# Fitting a nanobody to a bacterial UPF0102 protein

The target is DF427_08885, a UPF0102 family protein from a Moraxellaceae bacterium, and the binder is a 125-residue nanobody. Every structure and binding effect described here is a computational prediction, not a measurement.

Target: MEWQPPFSPPSLPDRQQAGAEAELSARHHLEQHGCQFVCANYRSRRGEIDLVMTHHNRLLFIEVRMRRHEAFGGAAGSITYAKQQKVIACARAFLHHHPQFYNHDCRFDVVTLQRLQHSWQIDWLPDAFTT

Starting nanobody: DVQLVESGGGLVQPGGSLRLSCAASGRTDDIYMMGWFRQAPGKAREFVVAILLDDGKNDAVSLEGRFTISRDNAKNTVYLQINSLRPEDTAVYYCASSEYYVEGEAPLASSYDYWGQGTLVTVSS

Predicted structure:
Amino acid sequence: MEWQPPFSPPSLPDRQQAGAEAELSARHHLEQHGCQFVCANYRSRRGEIDLVMTHHNRLLFIEVRMRRHEAFGGAAGSITYAKQQKVIACARAFLHHHPQFYNHDCRFDVVTLQRLQHSWQIDWLPDAFTT
Amino acid sequence: DVQLVESGGGLVQPGGSLRLSCAASGRTDDIYMMGWFRQAPGKAREFVVAILLDDGKNDAVSLEGRFTISRDNAKNTVYLQINSLRPEDTAVYYCASSEYYVEGEAPLASSYDYWGQGTLVTVSS
Repeated sequence: MEWQPPFSPPSLPDRQQAGAEAELSARHHLEQHGCQFVCANYRSRRGEIDLVMTHHNRLLFIEVRMRRHEAFGGAAGSITYAKQQKVIACARAFLHHHPQFYNHDCRFDVVTLQRLQHSWQIDWLPDAFTT
Repeated sequence: DVQLVESGGGLVQPGGSLRLSCAASGRTDDIYMMGWFRQAPGKAREFVVAILLDDGKNDAVSLEGRFTISRDNAKNTVYLQINSLRPEDTAVYYCASSEYYVEGEAPLASSYDYWGQGTLVTVSS
């Protein structure tokens, strides 16, 4: 009998592993700046959210983006309107299923990461888009 | 609302196999994950396997390889195949569904919105 790994299928190419490393680095960065972890990789029919965290009494829906050579965290740290709408729809689904956050103010942030020789350049962009 | 109906339980011999079915009806368009749990007498409910119903990928999370889950999209039905049955597999098996998935949380009963009535599997000794 062949054994199947539990949960997800086997790891995809290095890109997927690098994405998971980037998300963990983003989480740790935000924790060091006073954020508290809620969950990662929330998925529904409406869309996906990379990270959900709190900061004081604010609920943060965070898109994590890894850059190769672009200055994503520079003058234009934006994501497409279509992606924004999917994240917003998914956040509404999250709130529907997590009523403990009903009274939290919500914000949509972006964290960009660029791999440097021995570390990450991490930029936290609060309030990157609104509803 | 979603209604889940399990079937296929019964009495089986050790080393045998059994296939359980869970048919979903009602408001099924938003189902994102379906799973199986079991509860033996006097024990806590235990996660067995789950499947994600996203974009035809049908990713699965399983307790161990004797349990496999599959899906029939045309019938809104998922199946639990149990192989190499042991007396310890005796339990009521419950189907559950959720409109969402959080990484690492498929084994948590609190992640599921709707539950079936259960189907009894008895493995004789």

The site follows the target from Cys39 to Ser44, mostly in strand form, into a loop bearing Arg45 and Arg46. Phe7, His97 and His98 flank this stretch. Each mutant is made from the best design so far, the incumbent, and compared with it. Substitutions are always in the nanobody, whose numbering is sequential rather than an antibody scheme.

## The arginine loop and the strand

The first mutant combines Asp30 to Glu, Tyr32 to Lys and Val102 to Ala, and computed binding drops sharply. No reliable pose emerges. In the incumbent's CDR1, Asp30 forms a salt bridge with target Arg46 and Tyr32 lies against Arg43, Ser44 and Arg45, while Val102 in CDR3 rests on Tyr42. Lysine probably suits those arginines poorly, and alanine offers less packing surface.

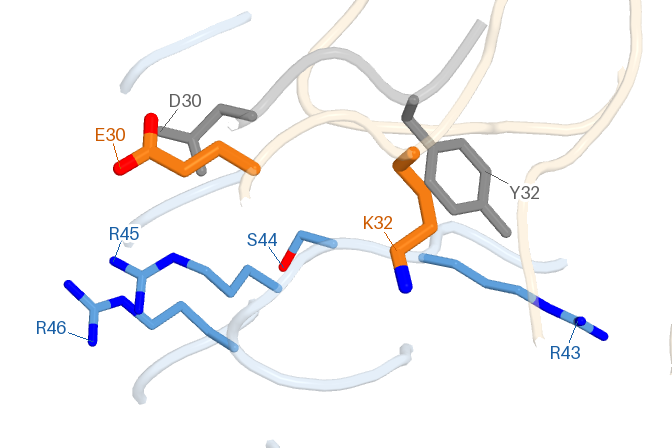
Tyr32 to Lys and Asp30 to Glu near Arg43 through Arg46, with old side chains gray, new ones orange and target residues blue. Throughout, dashed lines are the polar contacts of just the one model drawn; the description keeps to bonds found in a majority of the models.

Asp59 to Arg, Tyr100 to Leu and Glu103 to Thr together rank far lower, again without a trustworthy pose. Asp59 has no lasting contact, but Tyr100 packs against the target's Tyr42 and His97, and Glu103 both touches and hydrogen-bonds to Asn41. Losing the ring or the glutamate's reach could explain the result.

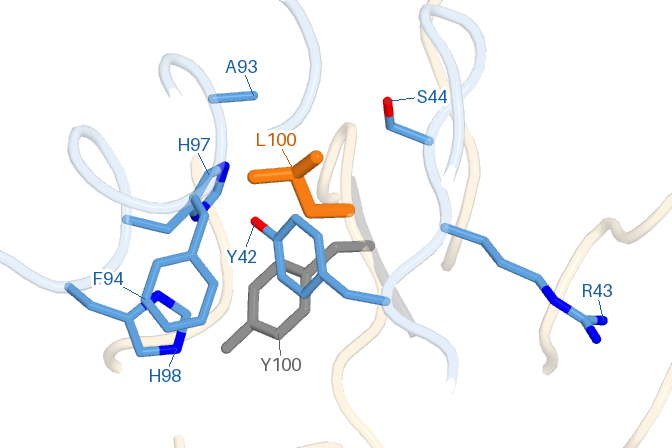
Tyr100 to Leu beside target Tyr42, His97 and His98.

Ile31 to Ser, Leu53 to Lys and Tyr101 to Gly are predicted to be very damaging, and the model cannot place this mutant with confidence. The original residues at 31 and 53 hydrogen-bond to target Arg45 through backbone, while Tyr101 covers Phe7 and Arg43 and pairs with the latter's backbone. Glycine may loosen that pairing, and lysine brings positive charge toward Arg45.

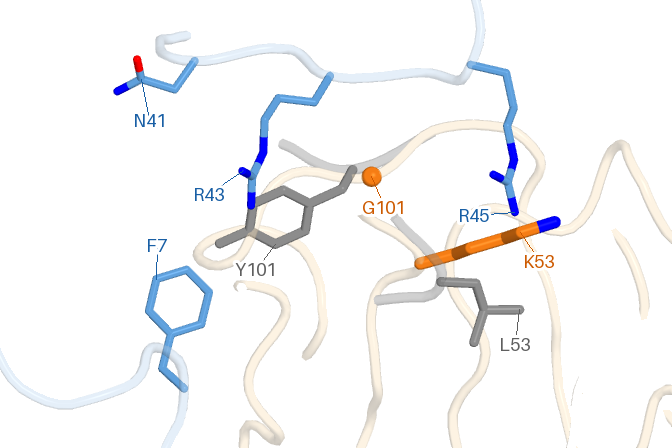
Tyr101 to Gly and Leu53 to Lys, overlaid on the incumbent's pose near Phe7, Asn41, Arg43 and Arg45.

## Around His97, Asn41 and Tyr42

With Asp59 to Val and Glu99 to Thr, the nanobody is expected to be a weaker binder. Position 59 still makes no stable contact. Thr99 keeps glutamate's hydrogen bond to target His97 but loses the packing, perhaps because it is shorter. The pose also moves: Asp54 switches its salt bridge from Arg43 to Arg45, and Asp29 replaces Leu53 in hydrogen bonding to Arg45.

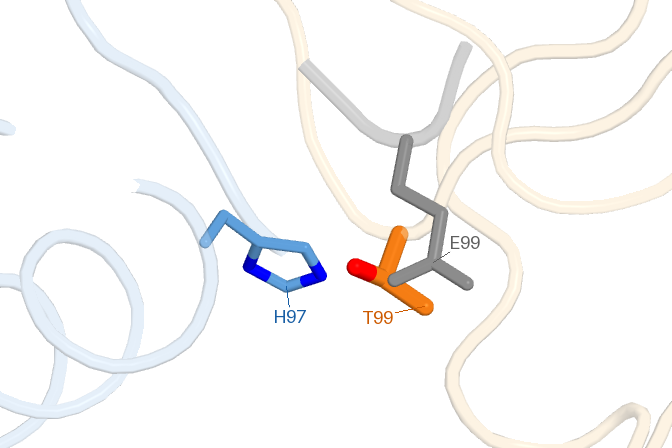
Glu99 to Thr next to target His97.

Leu52 to Val, Glu103 to Ser and Gly104 to Leu send computed binding far down, leaving no dependable pose. Leu52 and Gly104 only graze the target, at Arg43 and Phe7 respectively. Serine may be too short to copy Glu103's contacts with Asn41, or leucine may strain the loop where glycine bends easily.

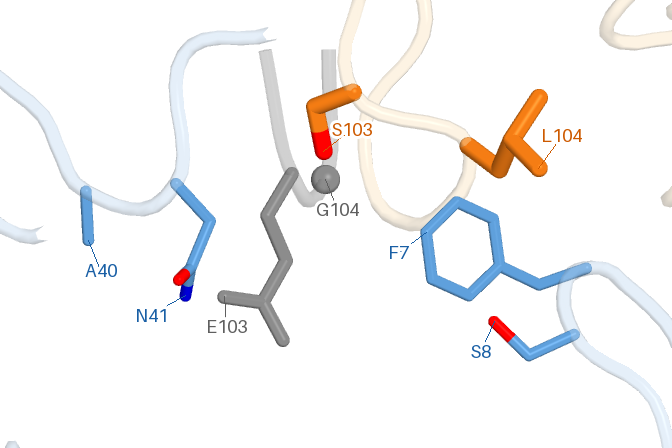
Glu103 to Ser and Gly104 to Leu, overlaid on the incumbent's pose near Phe7, Ser8, Ala40 and Asn41.

The pair Tyr100 to Leu and Val102 to Thr is far inferior by the score, and its placement is uncertain. Both original residues lean on target Tyr42. Removing one's aromatic ring and making the other polar plausibly spoils that shared packing.

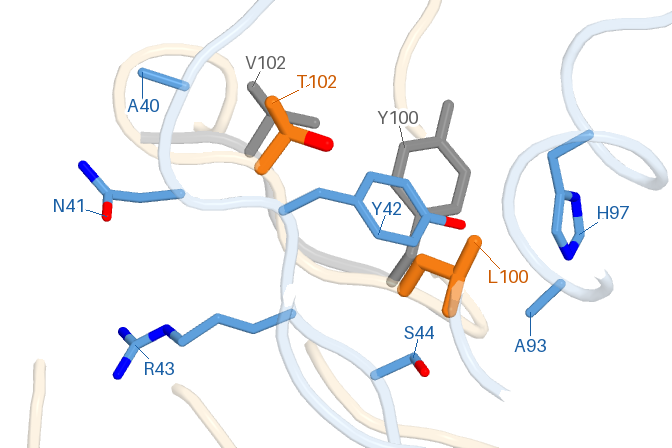
Tyr100 to Leu and Val102 to Thr, overlaid on the incumbent's pose around Tyr42 and His97.

Asp55 to Gly, Tyr101 to Trp and Val102 to Ile raise computed binding, and this mutant becomes the incumbent. Position 55 has no persistent contact before or after. Trp101 keeps the backbone pairing and packing with target Arg43, trading Phe7 for Asn41, while Ile102 reaches Cys39 as well as Tyr42. Framework Arg71 also no longer sits close to the like-charged Arg45. Fuller coverage of the strand may help, though no substitution can be credited alone.

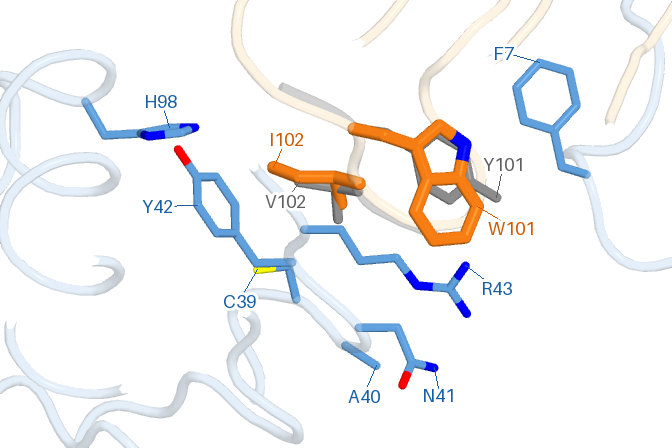
Tyr101 to Trp and Val102 to Ile along target Cys39 through Arg43.

## CDR1 and CDR2 alongside CDR3

A mutant carrying Asp54 to Leu, Tyr100 to Met and Glu103 to Phe ranks much lower and finds no convincing pose. In this incumbent, Asp54 only brushes target Arg45, Tyr100 contacts Tyr42, His97 and His98, and Glu103 hydrogen-bonds to Asn41. Methionine lacks a flat ring, and phenylalanine cannot supply that side-chain bond, so either could contribute.

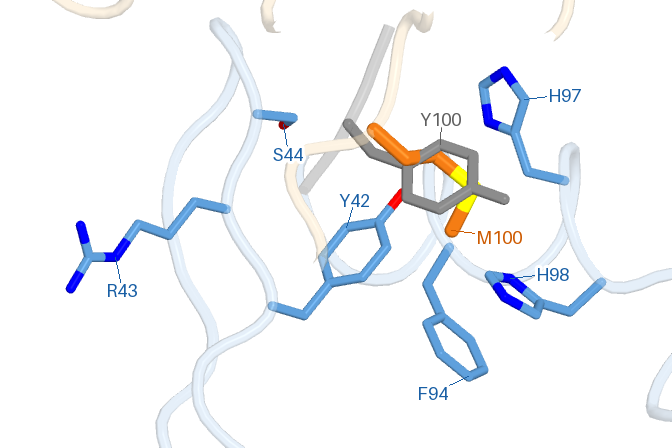
Tyr100 to Met, overlaid on the incumbent's pose near Tyr42, His97 and His98.

Computed binding goes down with Asp30 to Ser, Ile31 to Ser and Ile102 to Val. Ser30 gives up the salt bridge to target Arg46 and merely skims Arg45. Ser31 preserves the backbone hydrogen bond to Arg45, and Val102 still meets Cys39 and Tyr42. The missing charge is a plausible cause, as is the smaller hydrophobic surface.

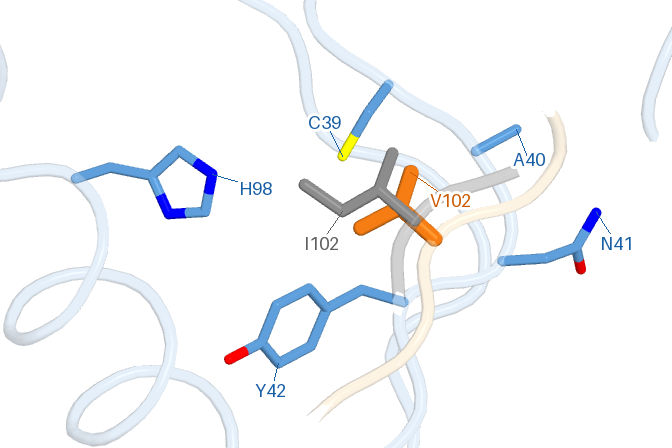
Ile102 to Val beside target Cys39 and Tyr42.

Asp54 to Tyr, Asp59 to Gly and Tyr100 to Asp yield what is expected to be a much weaker binder, with no credible pose. The two original aspartates have little or no target contact in this incumbent. Suspicion therefore falls on position 100, where a small charged group replaces the ring against Tyr42 and the histidines.

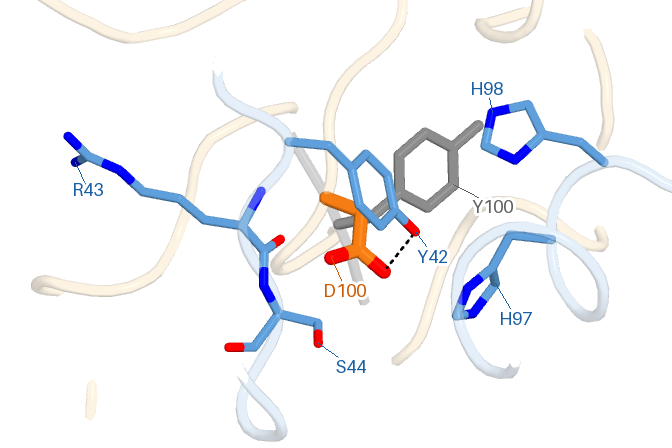
Tyr100 to Asp near target Tyr42, His97 and His98.

## The rim and the central contacts

Asn58 to Ile, Glu105 to Gln and Pro107 to His are predicted to be advantageous, and all three carry forward. Position 58 makes no consistent contact either way, Gln105 gains a faint touch on target Cys39, and His107 loses proline's packing on Trp3. In the shifted pose, Asp29 takes over Leu53's hydrogen bond to Arg45, Leu53 packs there instead, and Trp101 leaves Asn41. These contacts do not clearly explain the gain.

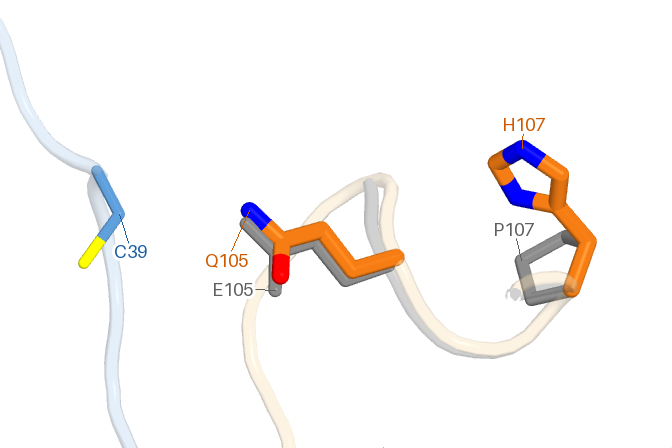
Pro107 to His and Glu105 to Gln near target Cys39, with the old binder overlaid on the new pose.

Combining Asp54 to Trp with Tyr100 to Arg lowers computed binding steeply, and no pose is reliable. In the new incumbent Asp54 forms a salt bridge with target Arg43, which tryptophan cannot make. Arginine also seems a poor substitute for Tyr100's ring against Tyr42, His97 and His98.

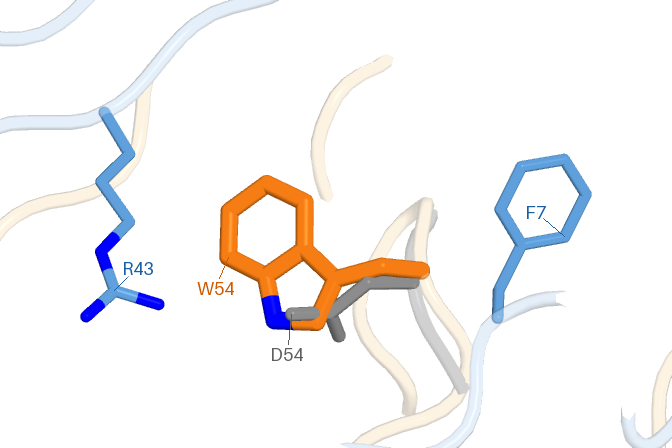
Asp54 to Trp, overlaid on the incumbent's pose near Phe7 and Arg43.

Leu53 to Gln, Asp54 to Asn and Glu99 to Ile prove far inferior by the score. Gln53 and Ile99 retain the packing on target Arg45 and His97, respectively, but neutral Asn54 loses the salt bridge and only grazes Arg43 and Pro13. The pose slides, and Glu103 loses a backbone bond to Ala40. Removing two acids from a face that meets several arginines may be the cost.

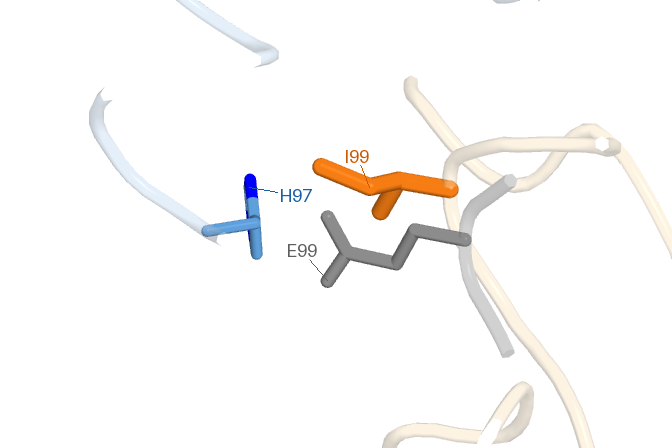
Glu99 to Ile against target His97.

Asp30 to Glu with Asp113 to Gly ranks higher and takes over as incumbent. Glu30 exchanges the salt bridge to target Arg46 for light contact with Arg45 and Arg46, so that bridge appears dispensable. Gly113 loses aspartate's slight touch on His97, and in the adjusted pose Glu99 gains a hydrogen bond to that histidine, which may account for the improvement.

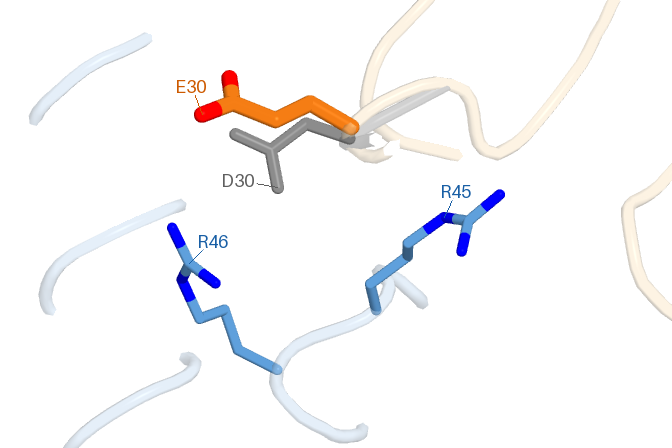
Asp30 to Glu near target Arg45 and Arg46, with the old binder overlaid on the new pose.

Tyr32 to Gln plus Glu103 to Tyr is predicted to be severely damaging. Gln32 keeps contact with target Ser44 but not Arg43. Tyr103 packs against Pro9, abandoning glutamate's backbone pairing with Ala40 and Asn41 and its other Asn41 contacts. At Arg45, Asp29 swaps its hydrogen bond for a salt bridge, while Ile31 and Leu53 let go. The nanobody seems to lose its grip at both ends of the strand.

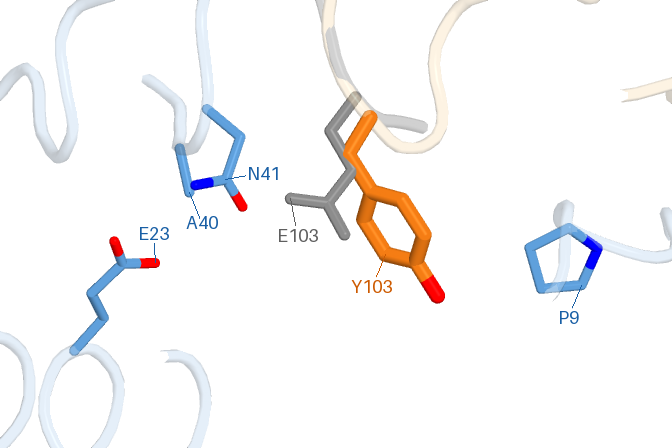
Glu103 to Tyr with target Pro9, Glu23, Ala40 and Asn41.

## What this target wants

The best design is the one completed by Asp30 to Glu and Asp113 to Gly. It ranks far above the start, and its interface is modelled with confidence.

Final nanobody: DVQLVESGGGLVQPGGSLRLSCAASGRTDEIYMMGWFRQAPGKAREFVVAILLDGGKIDAVSLEGRFTISRDNAKNTVYLQINSLRPEDTAVYYCASSEYWIEGQAHLASSYGYWGQGTLVTVSS

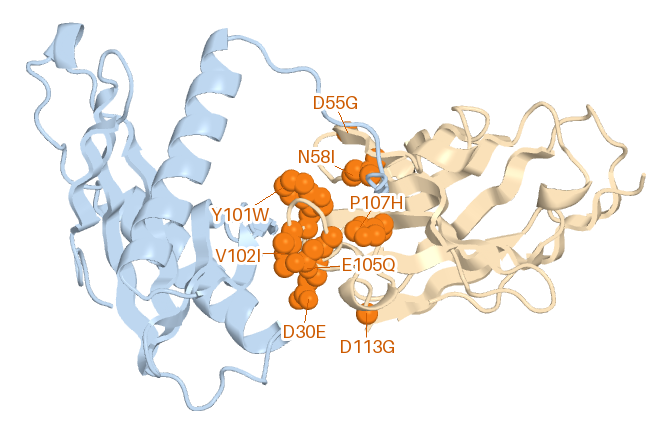
The final complex, with the target pale blue, the nanobody pale orange and side chains that differ from the start as orange spheres.

The predictions favor a CDR3 that pairs with the target's backbone, through Trp101 at Arg43 and Glu103 at Ala40 and Asn41. Its side chains supply an acid at 99 for His97, tyrosine at 100 for Tyr42 and both histidines, a large aromatic at 101, a branched hydrophobe at 102 for Cys39 and Tyr42, and glutamate at 103 for Asn41.

Around this core, the favored design holds target Arg45 through backbone hydrogen bonds from Asp29 and Ile31 and packing from Leu53. Tyr32 covers Arg43 and Ser44, while Ile58 and framework Val61 rest on Phe7.

The predictions argue against putting positive charge near the target's arginines, stripping out the aromatic rings, or replacing Asp54, Glu99 or Glu103. Because every mutant changes several residues at once, these preferences remain inferences from combinations.